# Nanobody variants against an HrcA C-terminal domain-containing protein

The target is the heat-inducible transcription repressor HrcA C-terminal domain-containing protein from the Parcubacteria group.

Target sequence, possibly a single domain: MLIIKMETRQQEILNLVIKEYSETAEPVGSQILVEKYKLDISPAPVRMEMVELSEGGYLNQPYTSAGRVPTDKAYRFFVDQLPPGQSFRQ

Starting nanobody, numbered sequentially along the chain: QWQLVESGGGLVQAGGSLRLSCTASGFTIRNYVMGWYRQTAGNEREWVAFIIQTSPPIYADSVKGRFTISRDNAKNTVYLQMNSLKPEDTAVYYCAAFDMDNIDIVHWGQGTPVTVSS

The predicted pose of the binder on its target:
Amino acid sequence: MLIIKMETRQQEILNLVIKEYSETAEPVGSQILVEKYKLDISPAPVRMEMVELSEGGYLNQPYTSAGRVPTDKAYRFFVDQLPPGQSFRQ
Amino acid sequence: QWQLVESGGGLVQAGGSLRLSCTASGFTIRNYVMGWYRQTAGNEREWVAFIIQTSPPIYADSVKGRFTISRDNAKNTVYLQMNSLKPEDTAVYYCAAFDMDNIDIVHWGQGTPVTVSS
Repeated sequence: MLIIKMETRQQEILNLVIKEYSETAEPVGSQILVEKYKLDISPAPVRMEMVELSEGGYLNQPYTSAGRVPTDKAYRFFVDQLPPGQSFRQ
Repeated sequence: QWQLVESGGGLVQAGGSLRLSCTASGFTIRNYVMGWYRQTAGNEREWVAFIIQTSPPIYADSVKGRFTISRDNAKNTVYLQMNSLKPEDTAVYYCAAFDMDNIDIVHWGQGTPVTVSS
């Protein structure tokens, strides 16, 4: 039985939106994510995940028909998942 | 080959200010997520502030309004301006650079100690 974890795929898509936007400063569409980052799924499911991320407050559509840009909530989520690095335990 | 070097730490009275610097060599900070962490003895490092190229800086709630992160790409340097310092800000402060292509790869500085006396 295959169980698809929407949270995990959504996290990957969110991270790619952040990466792409940080490089280009342009609203991000599903097509560019699939093509540039070689995702093994088509743009339509990616777009639906991006809509769900927007409804959750992680992405914003700056104008009608635009791609998505990350919100402050997205950036805070992103930094929270960064590794703390090698510990300097005492 | 690459290195991050923090400076600007020291002893300061509560209510005072310090400016930390983090200079990179061997790579350009422009392509990295740059951040500051801090650590007290016996605890894990906690993030303090991050700067991502196209976004406003991001701050931990405990430092919002008091700390400002900035970058100078020409000097390959990131700064942390710390104002209105409190004794609970006492820690070793570390600069970090995260590779946007592989966020599991992080580069750390050696740390600069900050002590805020009451």

All structures and outcomes here are computed predictions, and binding has not been measured.

## F98V

F98V leaves predicted binding about the same, so the starting design remains the parent. In the binder's CDR3, F98 rests against target L82 and P83. Valine keeps L82 and trades P83 for F78. Target F78 also gains binder M100 while losing V33 and I52, so the hydrophobic gains and losses may cancel.

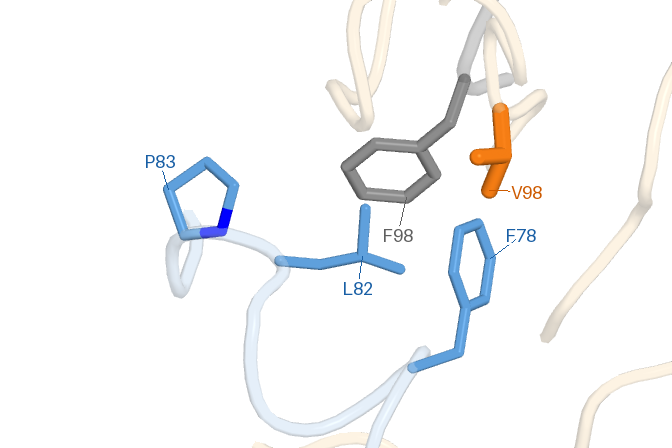
F98V beside target F78, L82 and P83, with the old side chain gray, the new one orange and target residues blue. Each close-up shows one of several predicted models, with close polar atoms joined by dashes; some don't hold up in repeat predictions, and the text doesn't count them.

## V33I, S55M and I58P

The mutant carrying V33I, S55M and I58P is a far poorer predicted binder. In the parent, V33 of CDR1 touches target F78, while S55 and I58 of CDR2 lie against target Y75. The mutant cannot be placed reliably on the target. Proline may distort the backbone or methionine may crowd the site, but their effects cannot be separated.

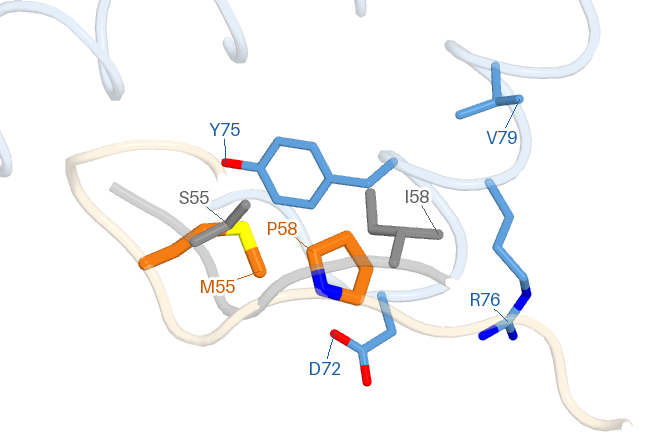
S55M and I58P with target D72, Y75, R76 and V79.

## F98L

F98L is predicted to impair binding. The parent's ring contacts target L82 and P83, whereas the leucine mutant has no dependable binding geometry. Since the smaller valine is tolerated, lost bulk alone does not explain the result.

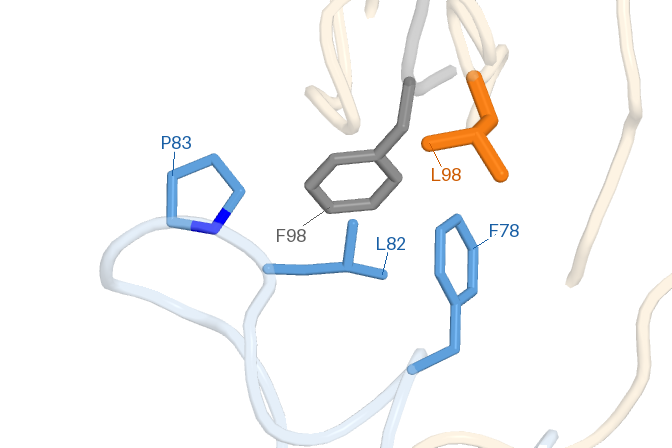
F98L with target F78, L82 and P83.

## T54K, S55V and F98V

Together, T54K, S55V and F98V have a large positive predicted effect, and this mutant becomes the parent. In CDR2, T54 hydrogen-bonds to the backbone of target Y21 and touches S22 and A25. K54 instead forms a backbone-to-backbone hydrogen bond with target S22 and lies along E23 and T24. Binder position 55 moves from target Y75 to Y21, S22 and A25, while V98 keeps target L82.

CDR2 appears to settle differently against the end of this target helix. F98V alone makes little difference, which points toward the CDR2 pair without isolating either change.

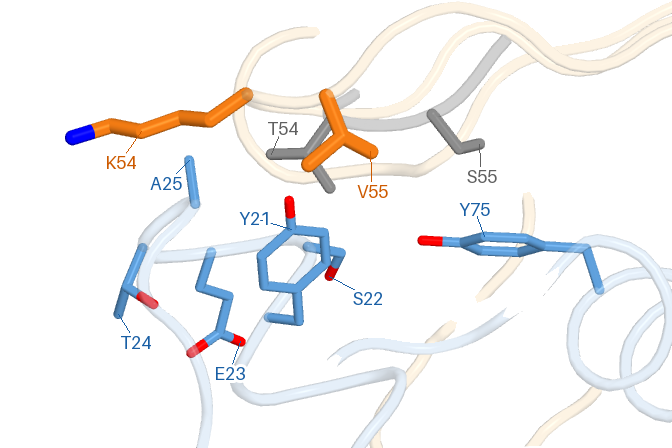
T54K and S55V with target Y21 through A25 and Y75.

## V55I, D101P and I105P

With V55I, D101P and I105P, the nanobody underperforms the parent in silico by a wide margin. I55 keeps target Y21 but exchanges S22 and A25 for Y75. In CDR3, P101 touches target K19 without aspartate's salt bridge, and P105 loses the faint contact with target L82 and P83. Prolines restrict the backbone and could reshape CDR3, though the disturbed CDR2 may also contribute.

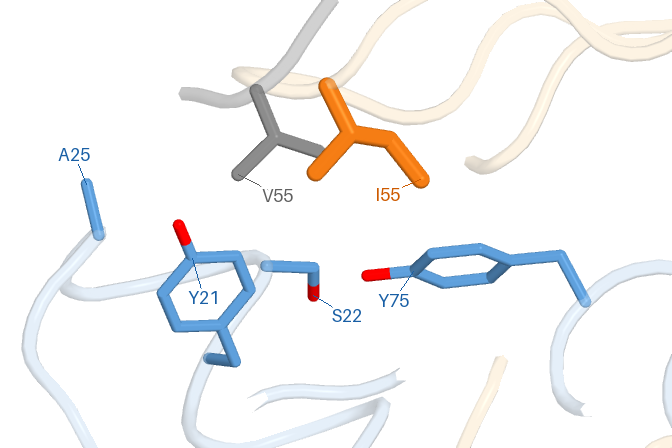
V55I with target Y21, S22, A25 and Y75.

## V55I, D101T and I105L

Combining V55I, D101T and I105L gives a poorer predicted binder. I55 again reaches target Y75, this time keeping S22 and losing Y21 and A25. T101 only grazes target K19, and L105 brushes target Q86. Binder I52 also loses target S22 and Y75. Extra bulk at position 55 may displace CDR2, but the changes are not tested separately.

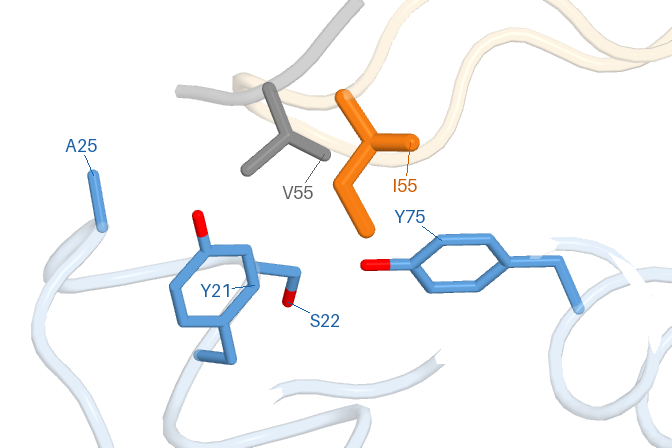
V55I among target Y21, S22, A25 and Y75.

## F50Y, I52V and D101I

The predicted effect of F50Y, I52V and D101I is strongly negative. In the parent, F50 sits on target F78, V79 and L82, I52 touches target S22 and Y75, and D101 pairs with target K19. The mutant's placement is too uncertain to describe. Burying a tyrosine hydroxyl in a hydrophobic patch is one possible cost among several.

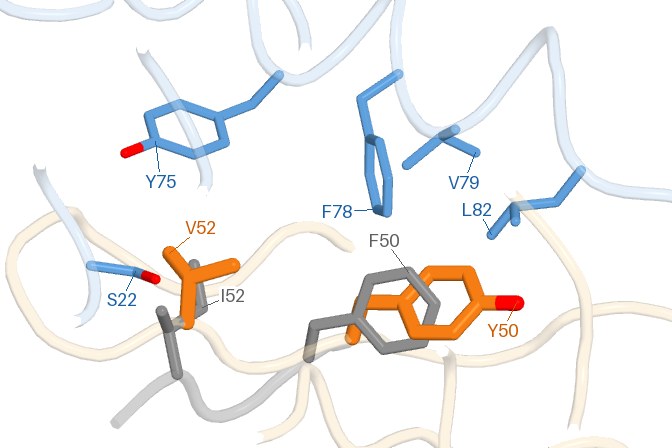
F50Y and I52V with target S22, Y75, F78, V79 and L82.

## D104Y

D104Y underperforms in silico. This CDR3 aspartate only skims target L82 and P83, and tyrosine manages no more than a light touch on P83. The nanobody shifts, separating its V55 from target A25, M100 from target I18 and I103 from target N15. The ring seems to disturb packing elsewhere while adding little of its own.

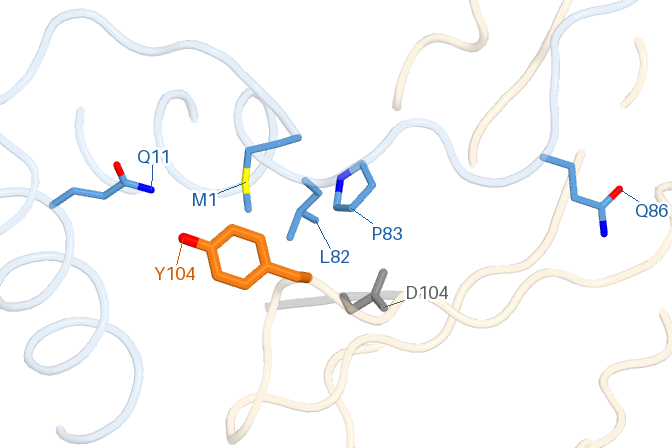
D104Y with target L82, P83 and Q86.

## Q53S, M100F and D104R

Q53S, M100F and D104R are jointly predicted to impair binding. S53 hydrogen-bonds to the backbone of target S22, a residue that glutamine hardly reaches. F100 keeps methionine's contacts with target I18, K19 and F78, and R104 stays at the margin near target L82. These contacts do not account for the decline.

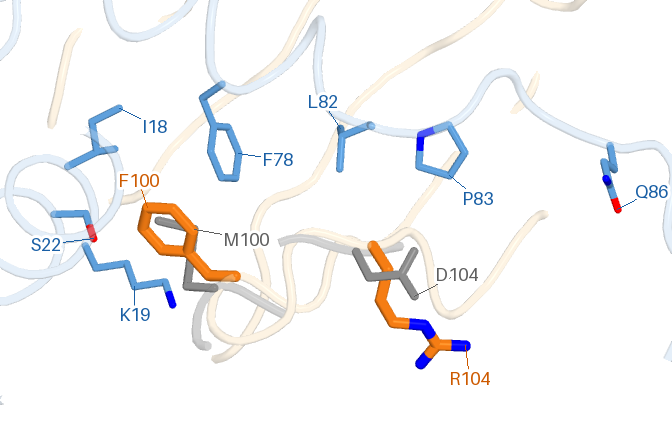
M100F and D104R with target I18, K19, F78, L82 and P83.

## I52M

I52M makes a better predicted binder and is carried forward. Both side chains lie against target S22 and Y75, so the partners of this CDR2 position are unchanged. Methionine is unbranched and more flexible than isoleucine, and may fit more comfortably between these helical residues.

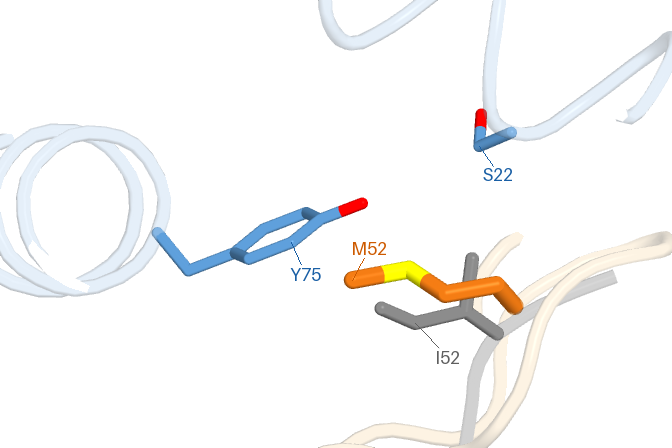
I52M with target S22 and Y75.

## Q53H

Q53H has an essentially neutral predicted effect and is not kept. In the new parent, Q53 hydrogen-bonds to target S22 and leans on E23. Histidine retains only the E23 contact, and binder M52 loses target Y75. The glutamine's hydrogen bond therefore looks dispensable.

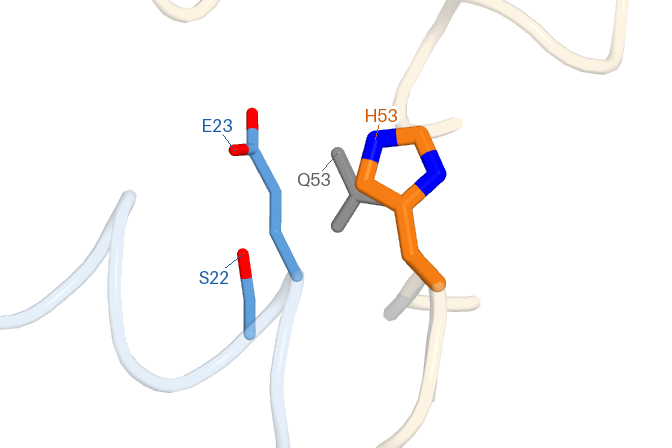
Q53H with target S22 and E23.

## K54H

K54H is predicted to impair binding severely. Lysine lies along target E23 and T24, with its backbone bonded to that of S22. Histidine loses this bond and sits against S22 and A25 instead. Binder M52 loses its packing on target S22, and Q53 its hydrogen bond there. A long, flexible side chain may allow a seating of CDR2 that the compact ring does not.

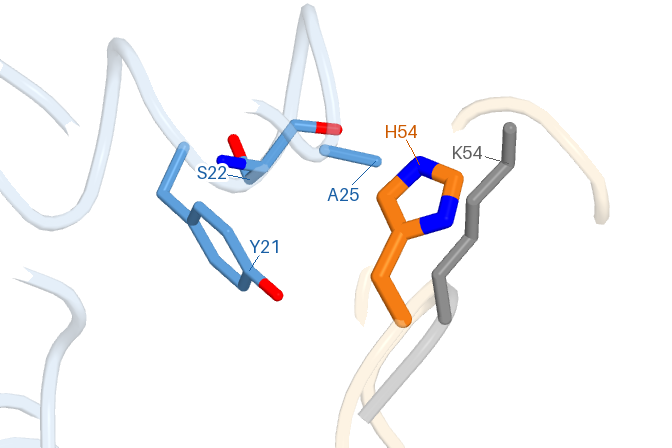
K54H with target Y21, S22 and A25, the old binder laid onto the new pose.

## F50S

F50S is a much poorer predicted binder. At the base of CDR2, phenylalanine covers target F78, V79 and L82, whereas serine scarcely reaches V79. A small polar side chain probably leaves this hydrophobic patch unfilled. A new salt bridge between binder K64 and target D72 does not make up the difference.

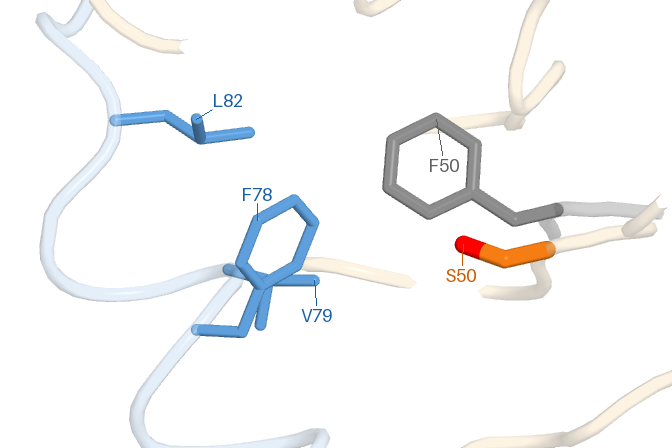
F50S with target F78, V79 and L82.

## F50V

For F50V, the predicted effect is negative. Valine holds on to target V79 but loses F78 and L82, although binder M52 now reaches F78. The penalty is milder than with serine, suggesting that hydrophobic character helps but that spanning the patch takes a larger side chain.

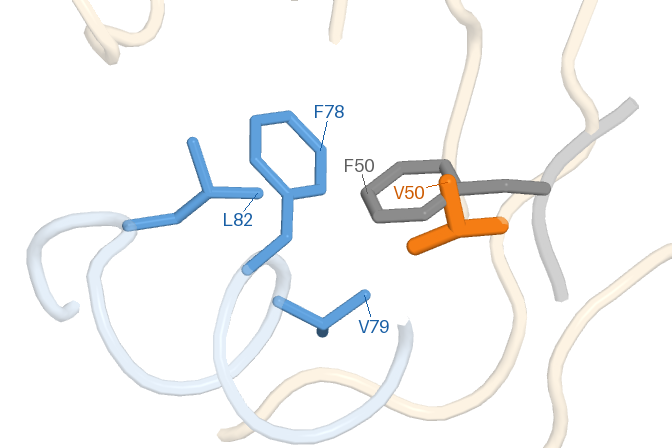
F50V beside target F78, V79 and L82.

## M100V

The M100V mutant underperforms the parent in silico. In CDR3, methionine contacts target I18, K19 and F78. Valine keeps K19 and F78 but falls short of I18, so reach probably matters here. Binder D101 also comes close to target E23, where the like charges may add a cost.

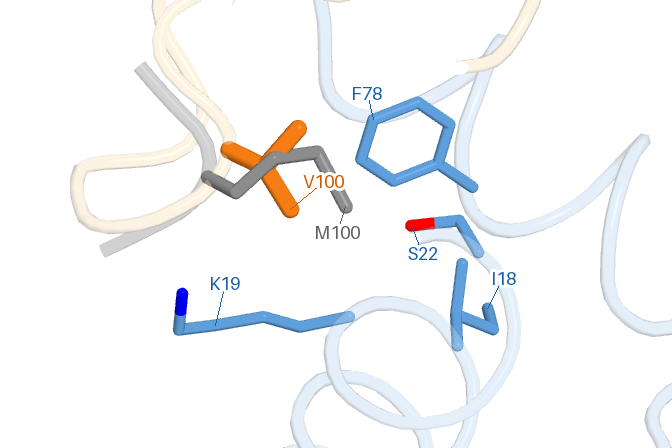
M100V with target I18, K19, S22 and F78.

## V55S

V55S is predicted to improve binding, and the mutant becomes the parent. Serine keeps valine's contacts with target Y21, S22 and A25 and adds a backbone-to-backbone hydrogen bond with S22. Its smaller side chain may let the main chains approach more closely. Because this restores the starting residue, T54K looks like the main source of the earlier gain from T54K, S55V and F98V, although it is never tested alone.

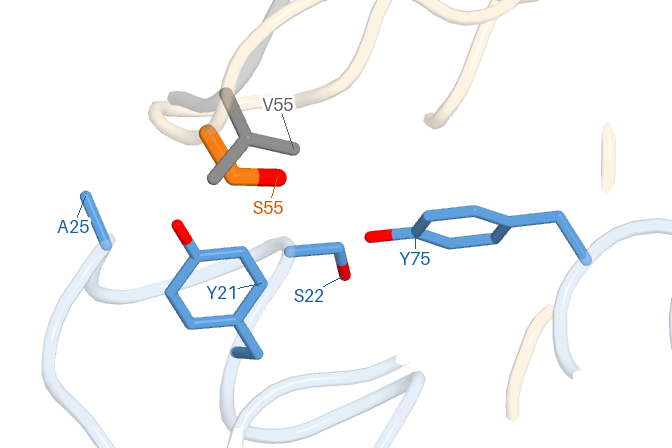
V55S with target Y21, S22, A25 and Y75.

## S55R

S55R has a large negative predicted effect. Arginine keeps target Y21 and both touches and hydrogen-bonds to Y75, but gives up A25 and S22, including the backbone bond. Binder Q53 also loses its packing against target S22. The long side chain seems incompatible with the close approach that serine allows.

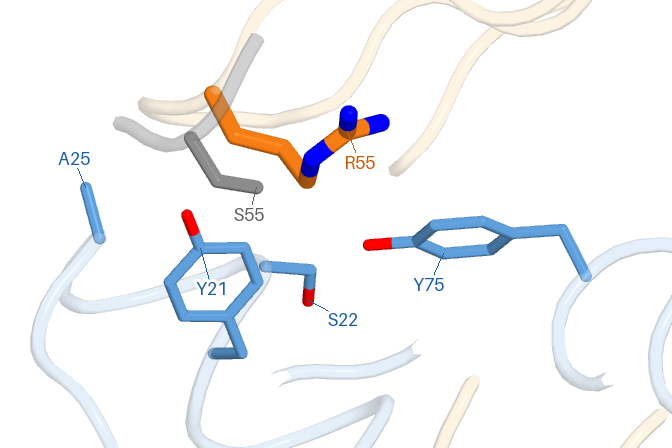
S55R with target Y21, S22, A25 and Y75.

## D101W

D101W performs about as well as the parent in silico and is not adopted. The salt bridge to target K19 gives way to tryptophan packing against L16, K19 and Y37. The broader contact may offset the lost charge pair, or neither may matter much.

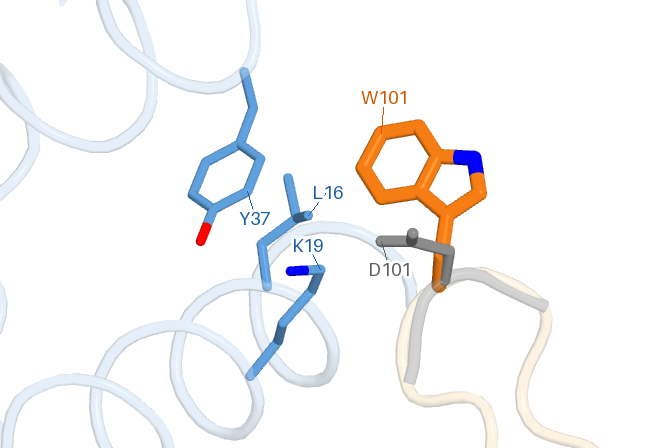
D101W with target L16, K19 and Y37.

## D101S

Predicted binding is largely unchanged by D101S, and the parent stays. Serine loses the salt bridge and makes only glancing contact with target K19. With no new packing to compensate, this suggests that the bridge contributes little, as is common for charge pairs exposed to water.

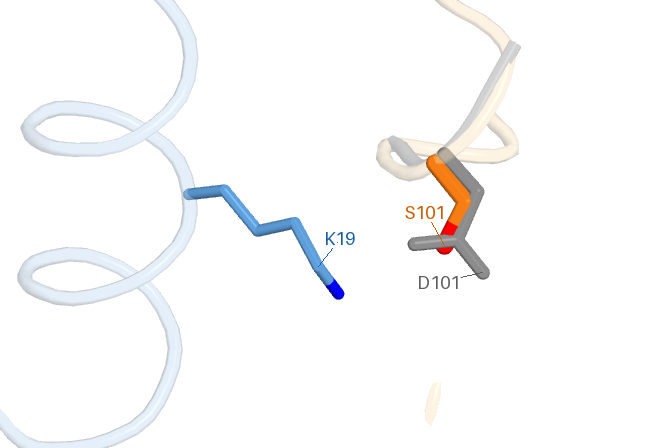
D101S with target K19.

## I52M, T54K and F98V in the complex

The best design overall is the parent produced by V55S. It differs from the start by I52M, T54K and F98V, and is a far better predicted binder with a confidently modelled interface.

Its sequence: QWQLVESGGGLVQAGGSLRLSCTASGFTIRNYVMGWYRQTAGNEREWVAFIMQKSPPIYADSVKGRFTISRDNAKNTVYLQMNSLKPEDTAVYYCAAVDMDNIDIVHWGQGTPVTVSS

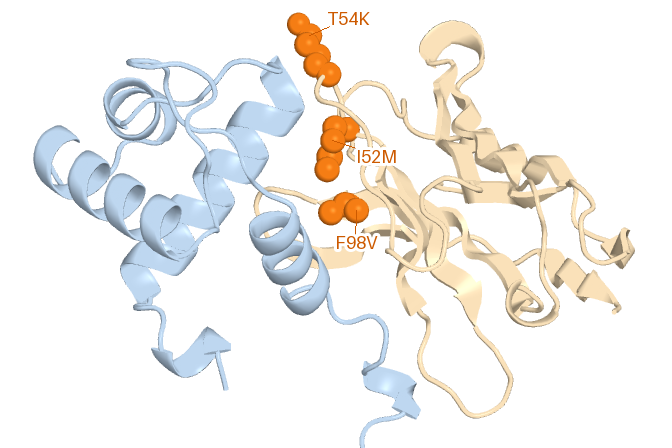
The whole final complex, with the target pale blue, the binder pale orange and side chains that differ from the start as orange spheres.

## What the predictions favor

The predictions favor a CDR2 seated closely against target Y21 through A25, with the backbones of binder positions 54 and 55 hydrogen-bonded to target S22. Lysine is much preferred to histidine at 54, a small serine does best at 55, and flexible methionine at 52 spans target S22 and Y75.

They also favor hydrophobic side chains with enough reach around target F78. Binder F50 covers it along with V79 and L82, and binder M100 links it to I18 and K19. In the final model, binder W47, I58, I103 and I105 add packing, while D61 and K64 pair with target R76 and D72, respectively, though none of these is tested individually.

Binder position 101 accepts very different side chains, 53 tolerates histidine, and 98 takes phenylalanine or valine but fares worse with leucine. The changes to avoid are smaller residues at 50 or 100, histidine at 54, bulk at 55 and tyrosine at 104. Prolines in CDR2 and CDR3 are also suspect, though they appear only alongside other changes.